Side-chain changes in a minibinder for a plant protein kinase

The target is a protein-serine/threonine kinase from Mesangiospermae.

Target sequence: MIKMIKVRHNNVVPTMALGVQQLKKELCRTRKVHVGFDEIHEFLDRFYMSRIGIRMLIGQHVALHDPDPEPGVIGLINTRLSPVQVAQAACEDARSICLREYGSAPDINIYGDPNFTFPYVASHLHLMLFELVKNSLRAVQERYVNSDKDVPPVRIIVADGEEDVTIKVSDEGGGIARSGLPRIFTYLYSTAKNPPEIDGPSEGVTMAGYGFGLPISRLYARYFGGDLQIISMEGYGTDAYLHLSRLGDSEEPLP

Starting binder sequence: MSFIELIKFLASINRKYGIGVLDRAREVLLEIIELIEEKGNDDFDVDEHRDYLDRLFDEFEENGDGDDIDYFLYRLSRFHIYLLRIYVRALRR

Modelled complex:
């Protein structure tokens, strides 16, 4: 049963993307309906936040009943999670996809104290960093495809601040036009040149994605009281700021 | 697919998975309460928190309505985060 529930959750994103894509096609065919799209986005945010909660509860049940628990890990919570190590893993995964798709990938430089740790959910942080790094690698690759210039690296900076742990993902991928910035957290929005066909033969993680990566990543950041912010300079590059609340620092009122 | 059909589909998915997780959610929350107690936090009243969890479930069962499942899961998720923050804080001491 637990495996069956996880498998069903893995199929939801493509099915939802297809349904929303079909709805957008119907609304565009008849008339522009911006109010309808705002309602859809609000519903999807509530829907995915609820699913984050469901996945946390199911995952905790599985992890707490693991007969061989790792030291310092309580269910899904790693009490000493290294953000530098998670970033390294997410970067390797994102670079692997980039290499497969383009035949090359930009370098990634990670700056931060590798001995710094804080309590967090490793899979949430990996998901968020993976999506941010994937976007930056694609932007840099697309900008420098026909260039003789050295390809600039993507830079990741980990900061242990007083209030938050902050992770910046910085690229020189050409930036995002001001008119596009309000839409980067919109479901099914993508700046990729060749976005994948949802109902096509694609069967894997691609660099382009379905346009769900940034909105879902911001929901994961917000789940424990953090946030994800994007600042861009068109013609130069984009900085993503991931603000993470340490699980042990905040108080939570009884719900 | 119409907008109403999409909403019905998504609601069906959430209801099915949400109902299927409730017993395990209760068990997890009780286990975390026990883990907090094992850390010797004198300010944490185990029986009071068990009673709170029982009241959350009693309120849901009294209202026994599929339309309320999303709100109930939200409350369970917030209680889960509440307990996790207490537990992580206790580990640092």
């Amino acid at each position: 049963m637990i495996k069956m529930i996880k498998v069903r959750h893995n199929n939801v994103v493509p099915t939802m993307a297809l349904g929303v894509q079909q709805l957008k096609k119907e609304l565009c065919r008849t008339r522009k309906v911006h109010v309808g799209f705002d309602e859809i986005h609000e519903f999807l945010d509530r829907f995915y936040m609820s699913r984050i909660g469901i996945r946390m509860l199911i995952g905790q049940h599985v992890a707490l009943h693991d007969p061989d628990p790792e030291p310092g890990v309580i269910g899904l919570i790693n009490t000493r999670l290294s953000p530098v190590q998670v970033a390294q893993a997410a970067c390797e995964d994102a670079r692997s996809i980039c290499l497969r798709e383009y035949g090359s990938a930009p370098d990634i430089n990670i700056y931060g104290d590798p001995n710094f740790t804080f309590p967090y959910v490793a899979s949430h942080l990996h998901l968020m960093l993976f999506e941010l790094v994937k976007n930056s690698l694609r932007a840099v690759q697309e900008r420098y495809v026909n260039s003789d210039k050295d390809v600039p690296p993507v830079r990741i900076i980990v900061a242990d601040g007083e209030e938050d742990v902050t992770i910046k993902v910085s690229d020189e991928g050409g930036g995002i036009a001001r008119s596009g910035l309000p839409r980067i957290f919109t479901y099914l929005y993508s700046t990729a040149k060749n976005p994948p066909e949802i109902d096509g033969p694609s069967e894997g993680v691609t660099m382009a994605g379905y346009g769900f990566g940034l909105p879902i990543s911001r929901l994961y950041a917000r789940y424990f009281g953090g946030d994800l912010q994007i600042i861009s300079m068109e013609g130069y590059g984009t900085d993503a700021y991931l603000h993470l609340s340490r699980l042990g620092d905040s108080e939570e009122p009884l719900p | 697919m119409s907008f109403i059909e999409l909403i019905k589909f998504l609601a069906s998915i959430n209801r099915k998975y949400g109902i299927g997780v409730l017993d395990r959610a209760r068990e997890v929350l009780l286990e975390i309460i026990e883990l907090i107690e094992e850390k010797g936090n004198d300010d944490f009243d185990v029986d009071e928190h068990r009673d709170y969890l029982d009241r959350l479930f009693d309120e849901f069962e009294e209202n026994g309505d599929g339309d309320d499942i999303d709100y109930f899961l939200y409350r369970l998720s917030r209680f889960h985060i509440y307990l996790l923050r207490i537990y992580v804080r206790a580990l640092r001491r």

All structures, and the effect of every change, are inferred from computed predictions rather than measured.

The first candidate combines N14Y and R85L in the binder and ranks far lower than the start. Y14 adds a contact with target R51, but L85 loses arginine's salt bridge to target E252 and its hydrogen bond to the F224 backbone. Losing these polar links may be the cost, though either change could be responsible.

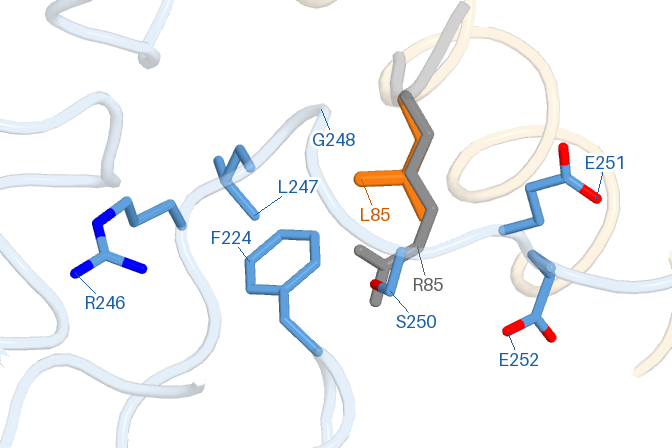
R85L is shown near target F224, L247 and E252, with the old side chain gray, the new one orange and target residues blue. Each close-up shows one of several predicted models, with close polar atoms joined by dashes; only those that persist from model to model count as bonds in the text.

With N14F, R75K and Y87Q, the ranking hardly moves, so the start is retained. F14 reaches beyond target F47 to S50 and I54, suggesting room for a ring. Position 75 has little contact either way, and Q87 still meets target I74.

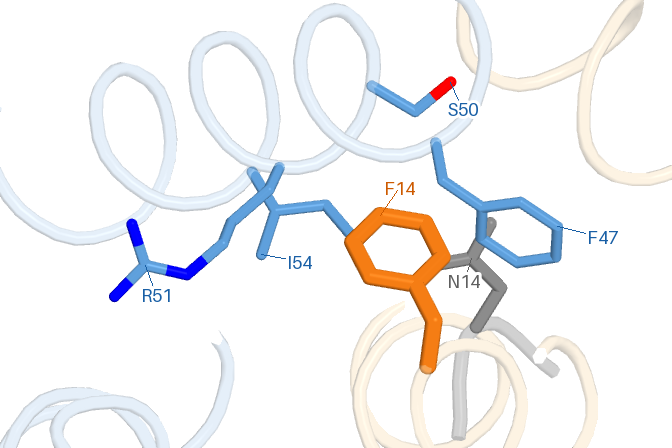
N14F is shown with target F47, S50, R51 and I54.

F9H, N14Y and I81F together are predicted to bind far worse. Position 9 stays off the interface, while Y14 gains hydrogen bonds to the target backbone at S50 and R51. F81 keeps target F224 but trades Y223 for E252, perhaps fitting that aromatic pair less well than isoleucine. Tyrosine at 14, common to both large drops so far, is also suspect.

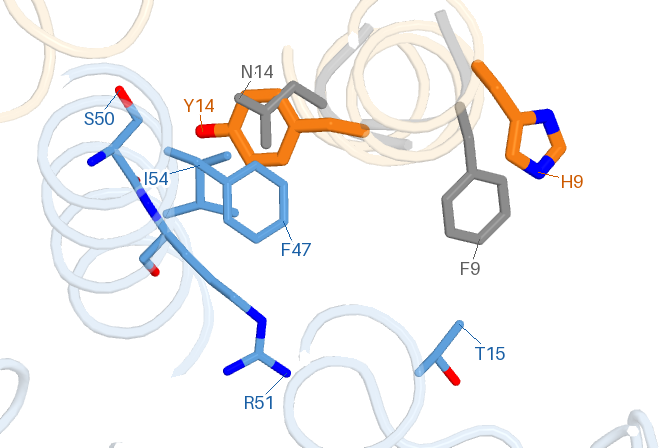
N14Y and F9H are shown with target T15, F47, S50 and R51.

Y17N, R85E and R92N leave the modelled interaction about as strong as before. N17 largely withdraws from the target, and N92 gives up the salt bridge to target D249. E85 hydrogen-bonds to the target backbone from G248 to S250, so polarity may matter more than positive charge at this position.

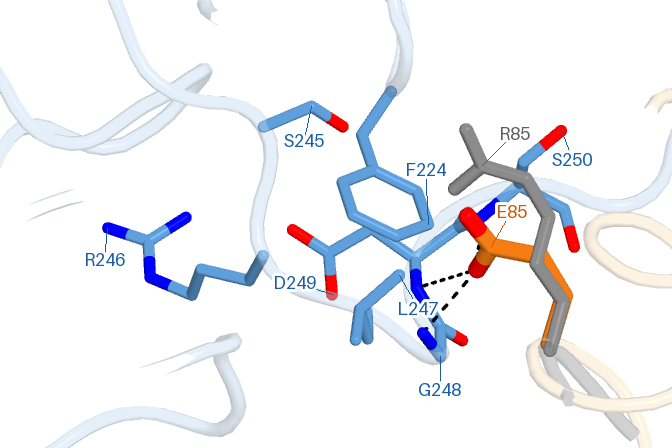
R85E is shown beside target F224 and residues S245 to S250.

A candidate carrying L10I and I81W is expected to be a much weaker binder. I10 keeps target M16 but exchanges F43 for T15 and F47. W81 loses target Y223, and binder R85 loses its bond to the target's F224 backbone. The bulky indole may disturb this region, although its effect is not isolated.

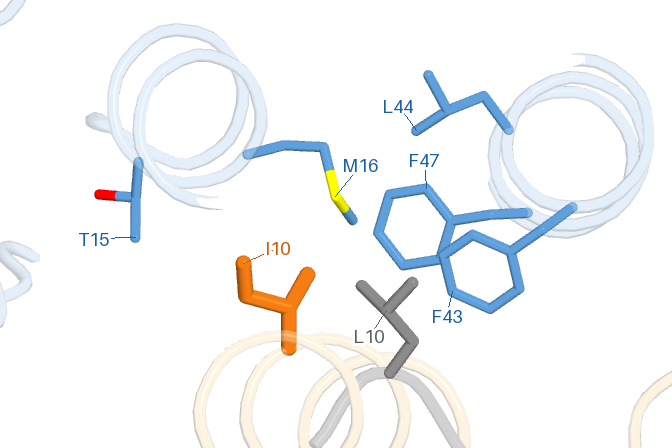
L10I is shown among target T15, M16, F43 and F47.

Pairing N14H with L84F makes the modelled interaction much weaker. H14 still lies against target F47, and F84 adds target Q60 to its contact with I77. However, the binder's first helix loses contacts with target R51, L57 and H61, possibly because the larger side chains shift how it sits.

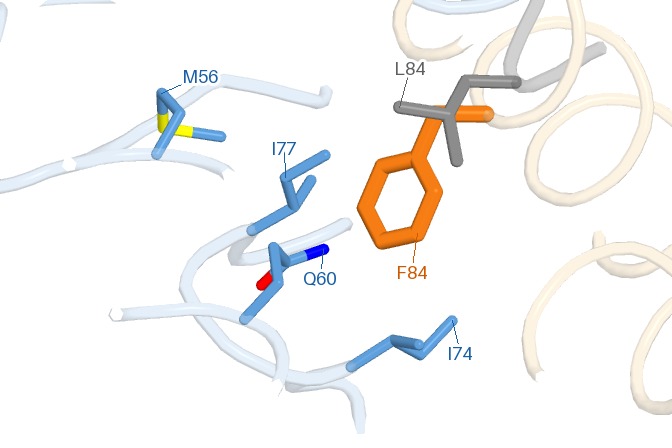
L84F is shown with target M56, Q60, I74 and I77.

L84F returns alongside E27D, and the candidate ranks lower. The shorter D27 loses the hydrogen bond to target H61, while F84 touches target I74 and I77. Both candidates with F84 fall behind, suggesting that leucine suits this nonpolar patch better than a rigid ring.

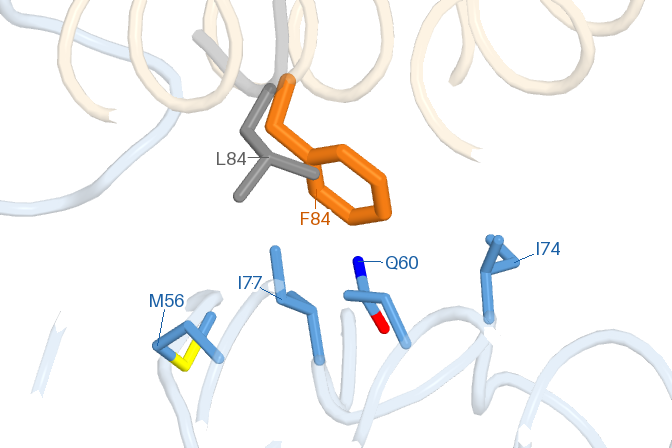
L84F is drawn beside target I74, I77, M56 and Q60.

F3D, L73M and I81A give a design predicted to bind far worse. D3 gains a salt bridge to target R31 but places a charge against nonpolar L23 and L27. M73 keeps target I54, and A81 loses target Y223. Both larger and smaller replacements for I81 have now lost that contact, which points to shape as the requirement.

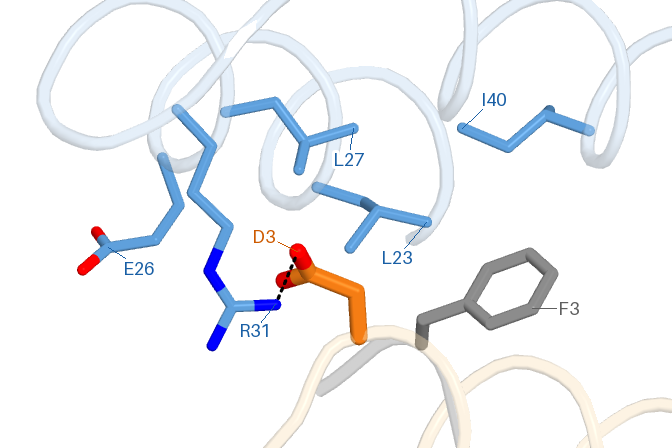
F3D is shown with target L23, L27, R31 and I40.

After F9W and R92Y, predicted binding is essentially unchanged. W9 makes no lasting contact. Y92 swaps arginine's links to target G248 and D249 for contact with P119 and a hydrogen bond to the T79 backbone, plausibly an even trade.

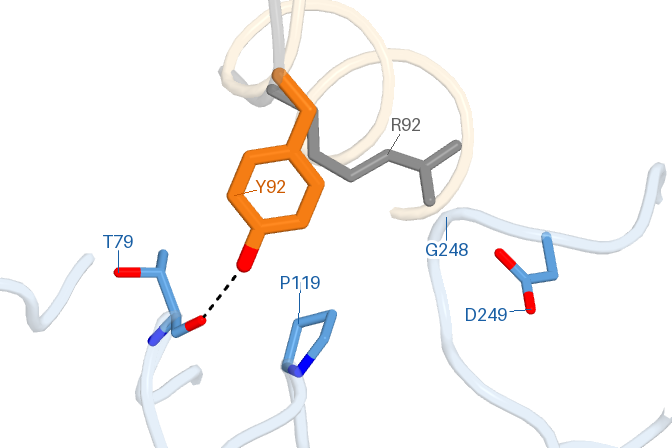
R92Y is shown with target T79, P119, G248 and D249.

The candidate with E27K and V88I ranks level with the start, which remains the best design so far. K27 loses the hydrogen bond to target H61, so that bond appears dispensable. I88 preserves valine's branched, nonpolar character and its contacts with target P119, L247 and G248.

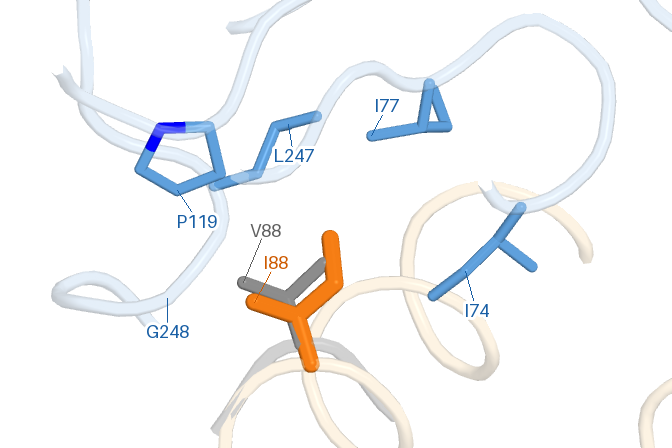
V88I is shown near target P119, L247 and G248.

V28I, Y87H and R93S produce a candidate that ranks higher, and all three are carried forward. I28 keeps target H61 and trades Q60 for L57, a natural partner for its extra carbon. H87 still meets target I74, and S93 stays off the interface. Elsewhere, binder D70 gains a salt bridge to target R46. Better nonpolar packing at 28 is a plausible cause, but no change is tested alone.

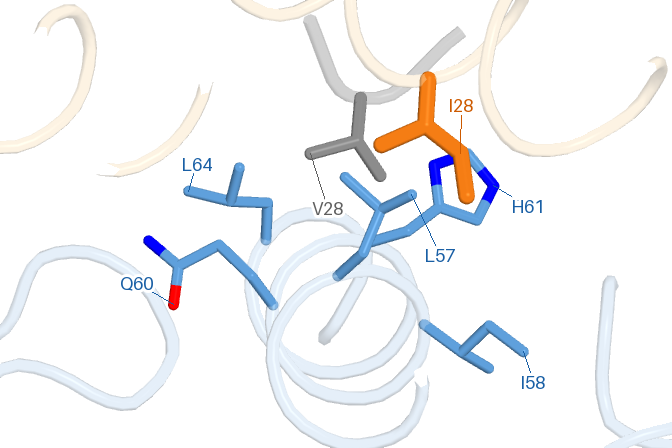
V28I is shown with target L57, Q60 and H61.

When V21F and Y74R are added, the modelled interaction gets stronger, and this becomes the best design so far. V21 touches target I5 and I54, whereas F21 spreads across the hydrophobic I54, L57 and I58. R74, replacing a tyrosine with no stable contact, reaches target M49 and hydrogen-bonds to the Y223 backbone. Either gain, or both, may outweigh the loss of salt bridges to target R46 and E252.

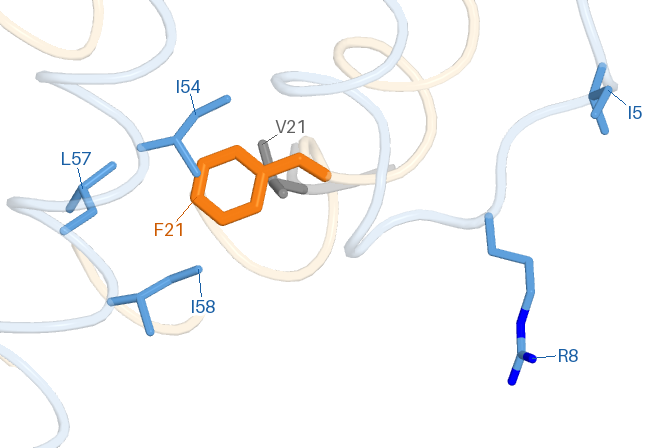
V21F is shown among target I5, I54, L57 and I58.

On this new background, E31D, I32E and D70E make little difference to the ranking and are not kept. D31 hydrogen-bonds to target H65 instead of H61, and position 32 remains peripheral. E70 stays against target R46 and S50 but loses the hydrogen bond to S50. These polar contacts seem adjustable.

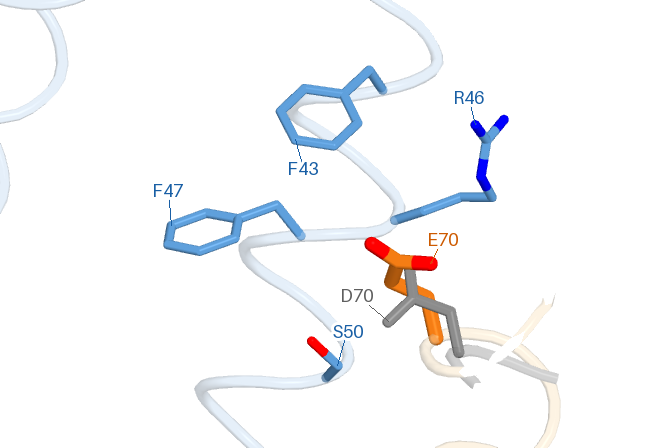
D70E is shown with target F43, R46, F47 and S50.

A design with F3R, I7L and L35R is expected to bind about as well as the best so far. R3 gives up most of phenylalanine's packing, while L7 settles against target E39, I40 and F43, and R35 adds a hydrogen bond to the target's L64 backbone. Gains may balance losses, or F3 may simply not be essential.

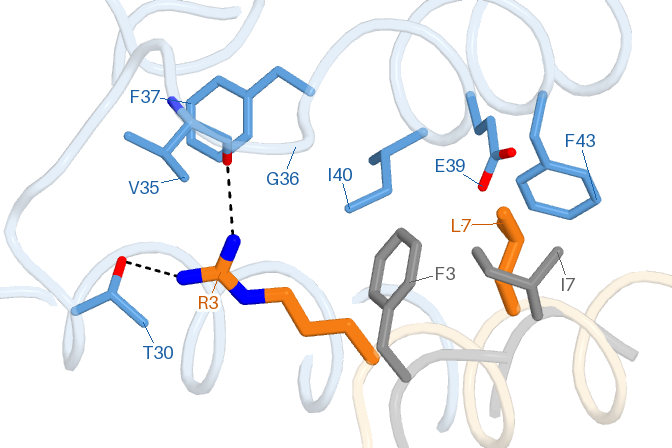
F3R and I7L are shown with target G36, E39, I40 and F43.

I7L and I32E together rank neither higher nor lower. Here L7 only grazes target I40, and E32 rests against target L64. Binder R74 loses its hydrogen bond to target Y223 without evident cost, which argues against that bond being decisive.

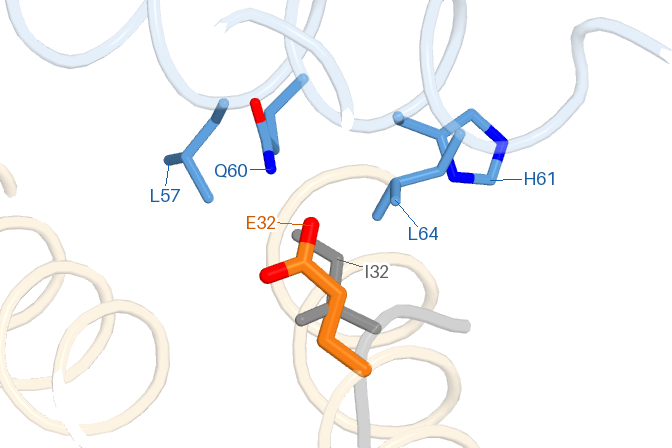
I32E is shown near target L57, Q60, H61 and L64.

With A11N, Y52R and D70E, the candidate is predicted to bind worse. N11 makes closer contact with target F43, and E70 forms a salt bridge to target R46. R52 holds target L254 but loses P255, as does binder Y82. Since D70E is tolerated in another candidate, losing the tyrosine ring against that proline is a reasonable explanation, though A11N may contribute.

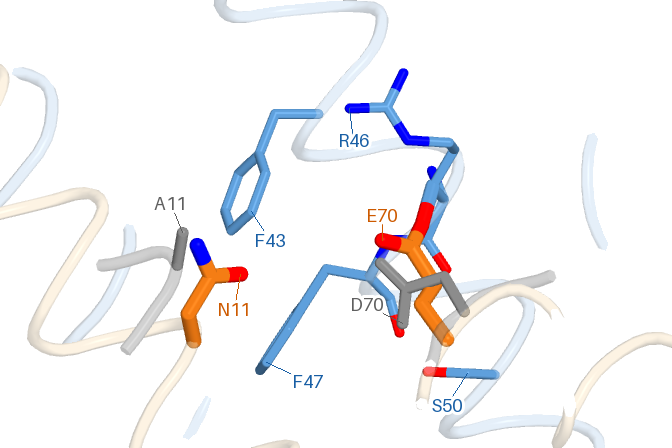
D70E and A11N are shown with target F43, R46, F47 and S50.

The best design overall carries V21F, V28I, Y74R, Y87H and R93S. It ranks higher than the start, and its interface is predicted with confidence.

Final binder sequence: MSFIELIKFLASINRKYGIGFLDRAREILLEIIELIEEKGNDDFDVDEHRDYLDRLFDEFEENGDGDDIDYFLRRLSRFHIYLLRIHVRALRS

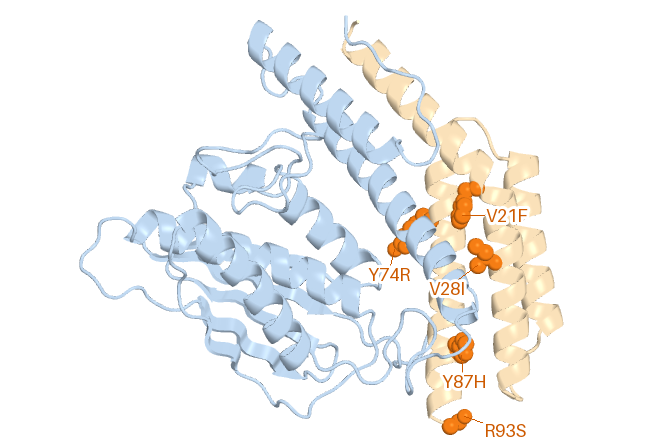
The whole final complex is shown with the target pale blue, the binder pale orange and side chains that differ from the start as orange spheres.

For this target, the predictions favor generous nonpolar cover of the helix bearing I54, L57 and I58, supplied by binder F21 and I28. On the binder's third helix, they favor isoleucine at 81 against target Y223 and F224, leucine at 84 against target I77, a hydrogen-bonding side chain at 85, and possibly arginine at 74. Binder L10 against target M16 and F43, and binder Y52 against target L254 and P255, also look worth keeping. Binder positions 27, 31, 32 and 92 appear more forgiving.

The predictions disfavor designs with alanine or a ring at 81, phenylalanine at 84, leucine at 85, tyrosine or histidine at 14, or arginine at 52. Because every change comes with others, these preferences remain inferences about individual residues.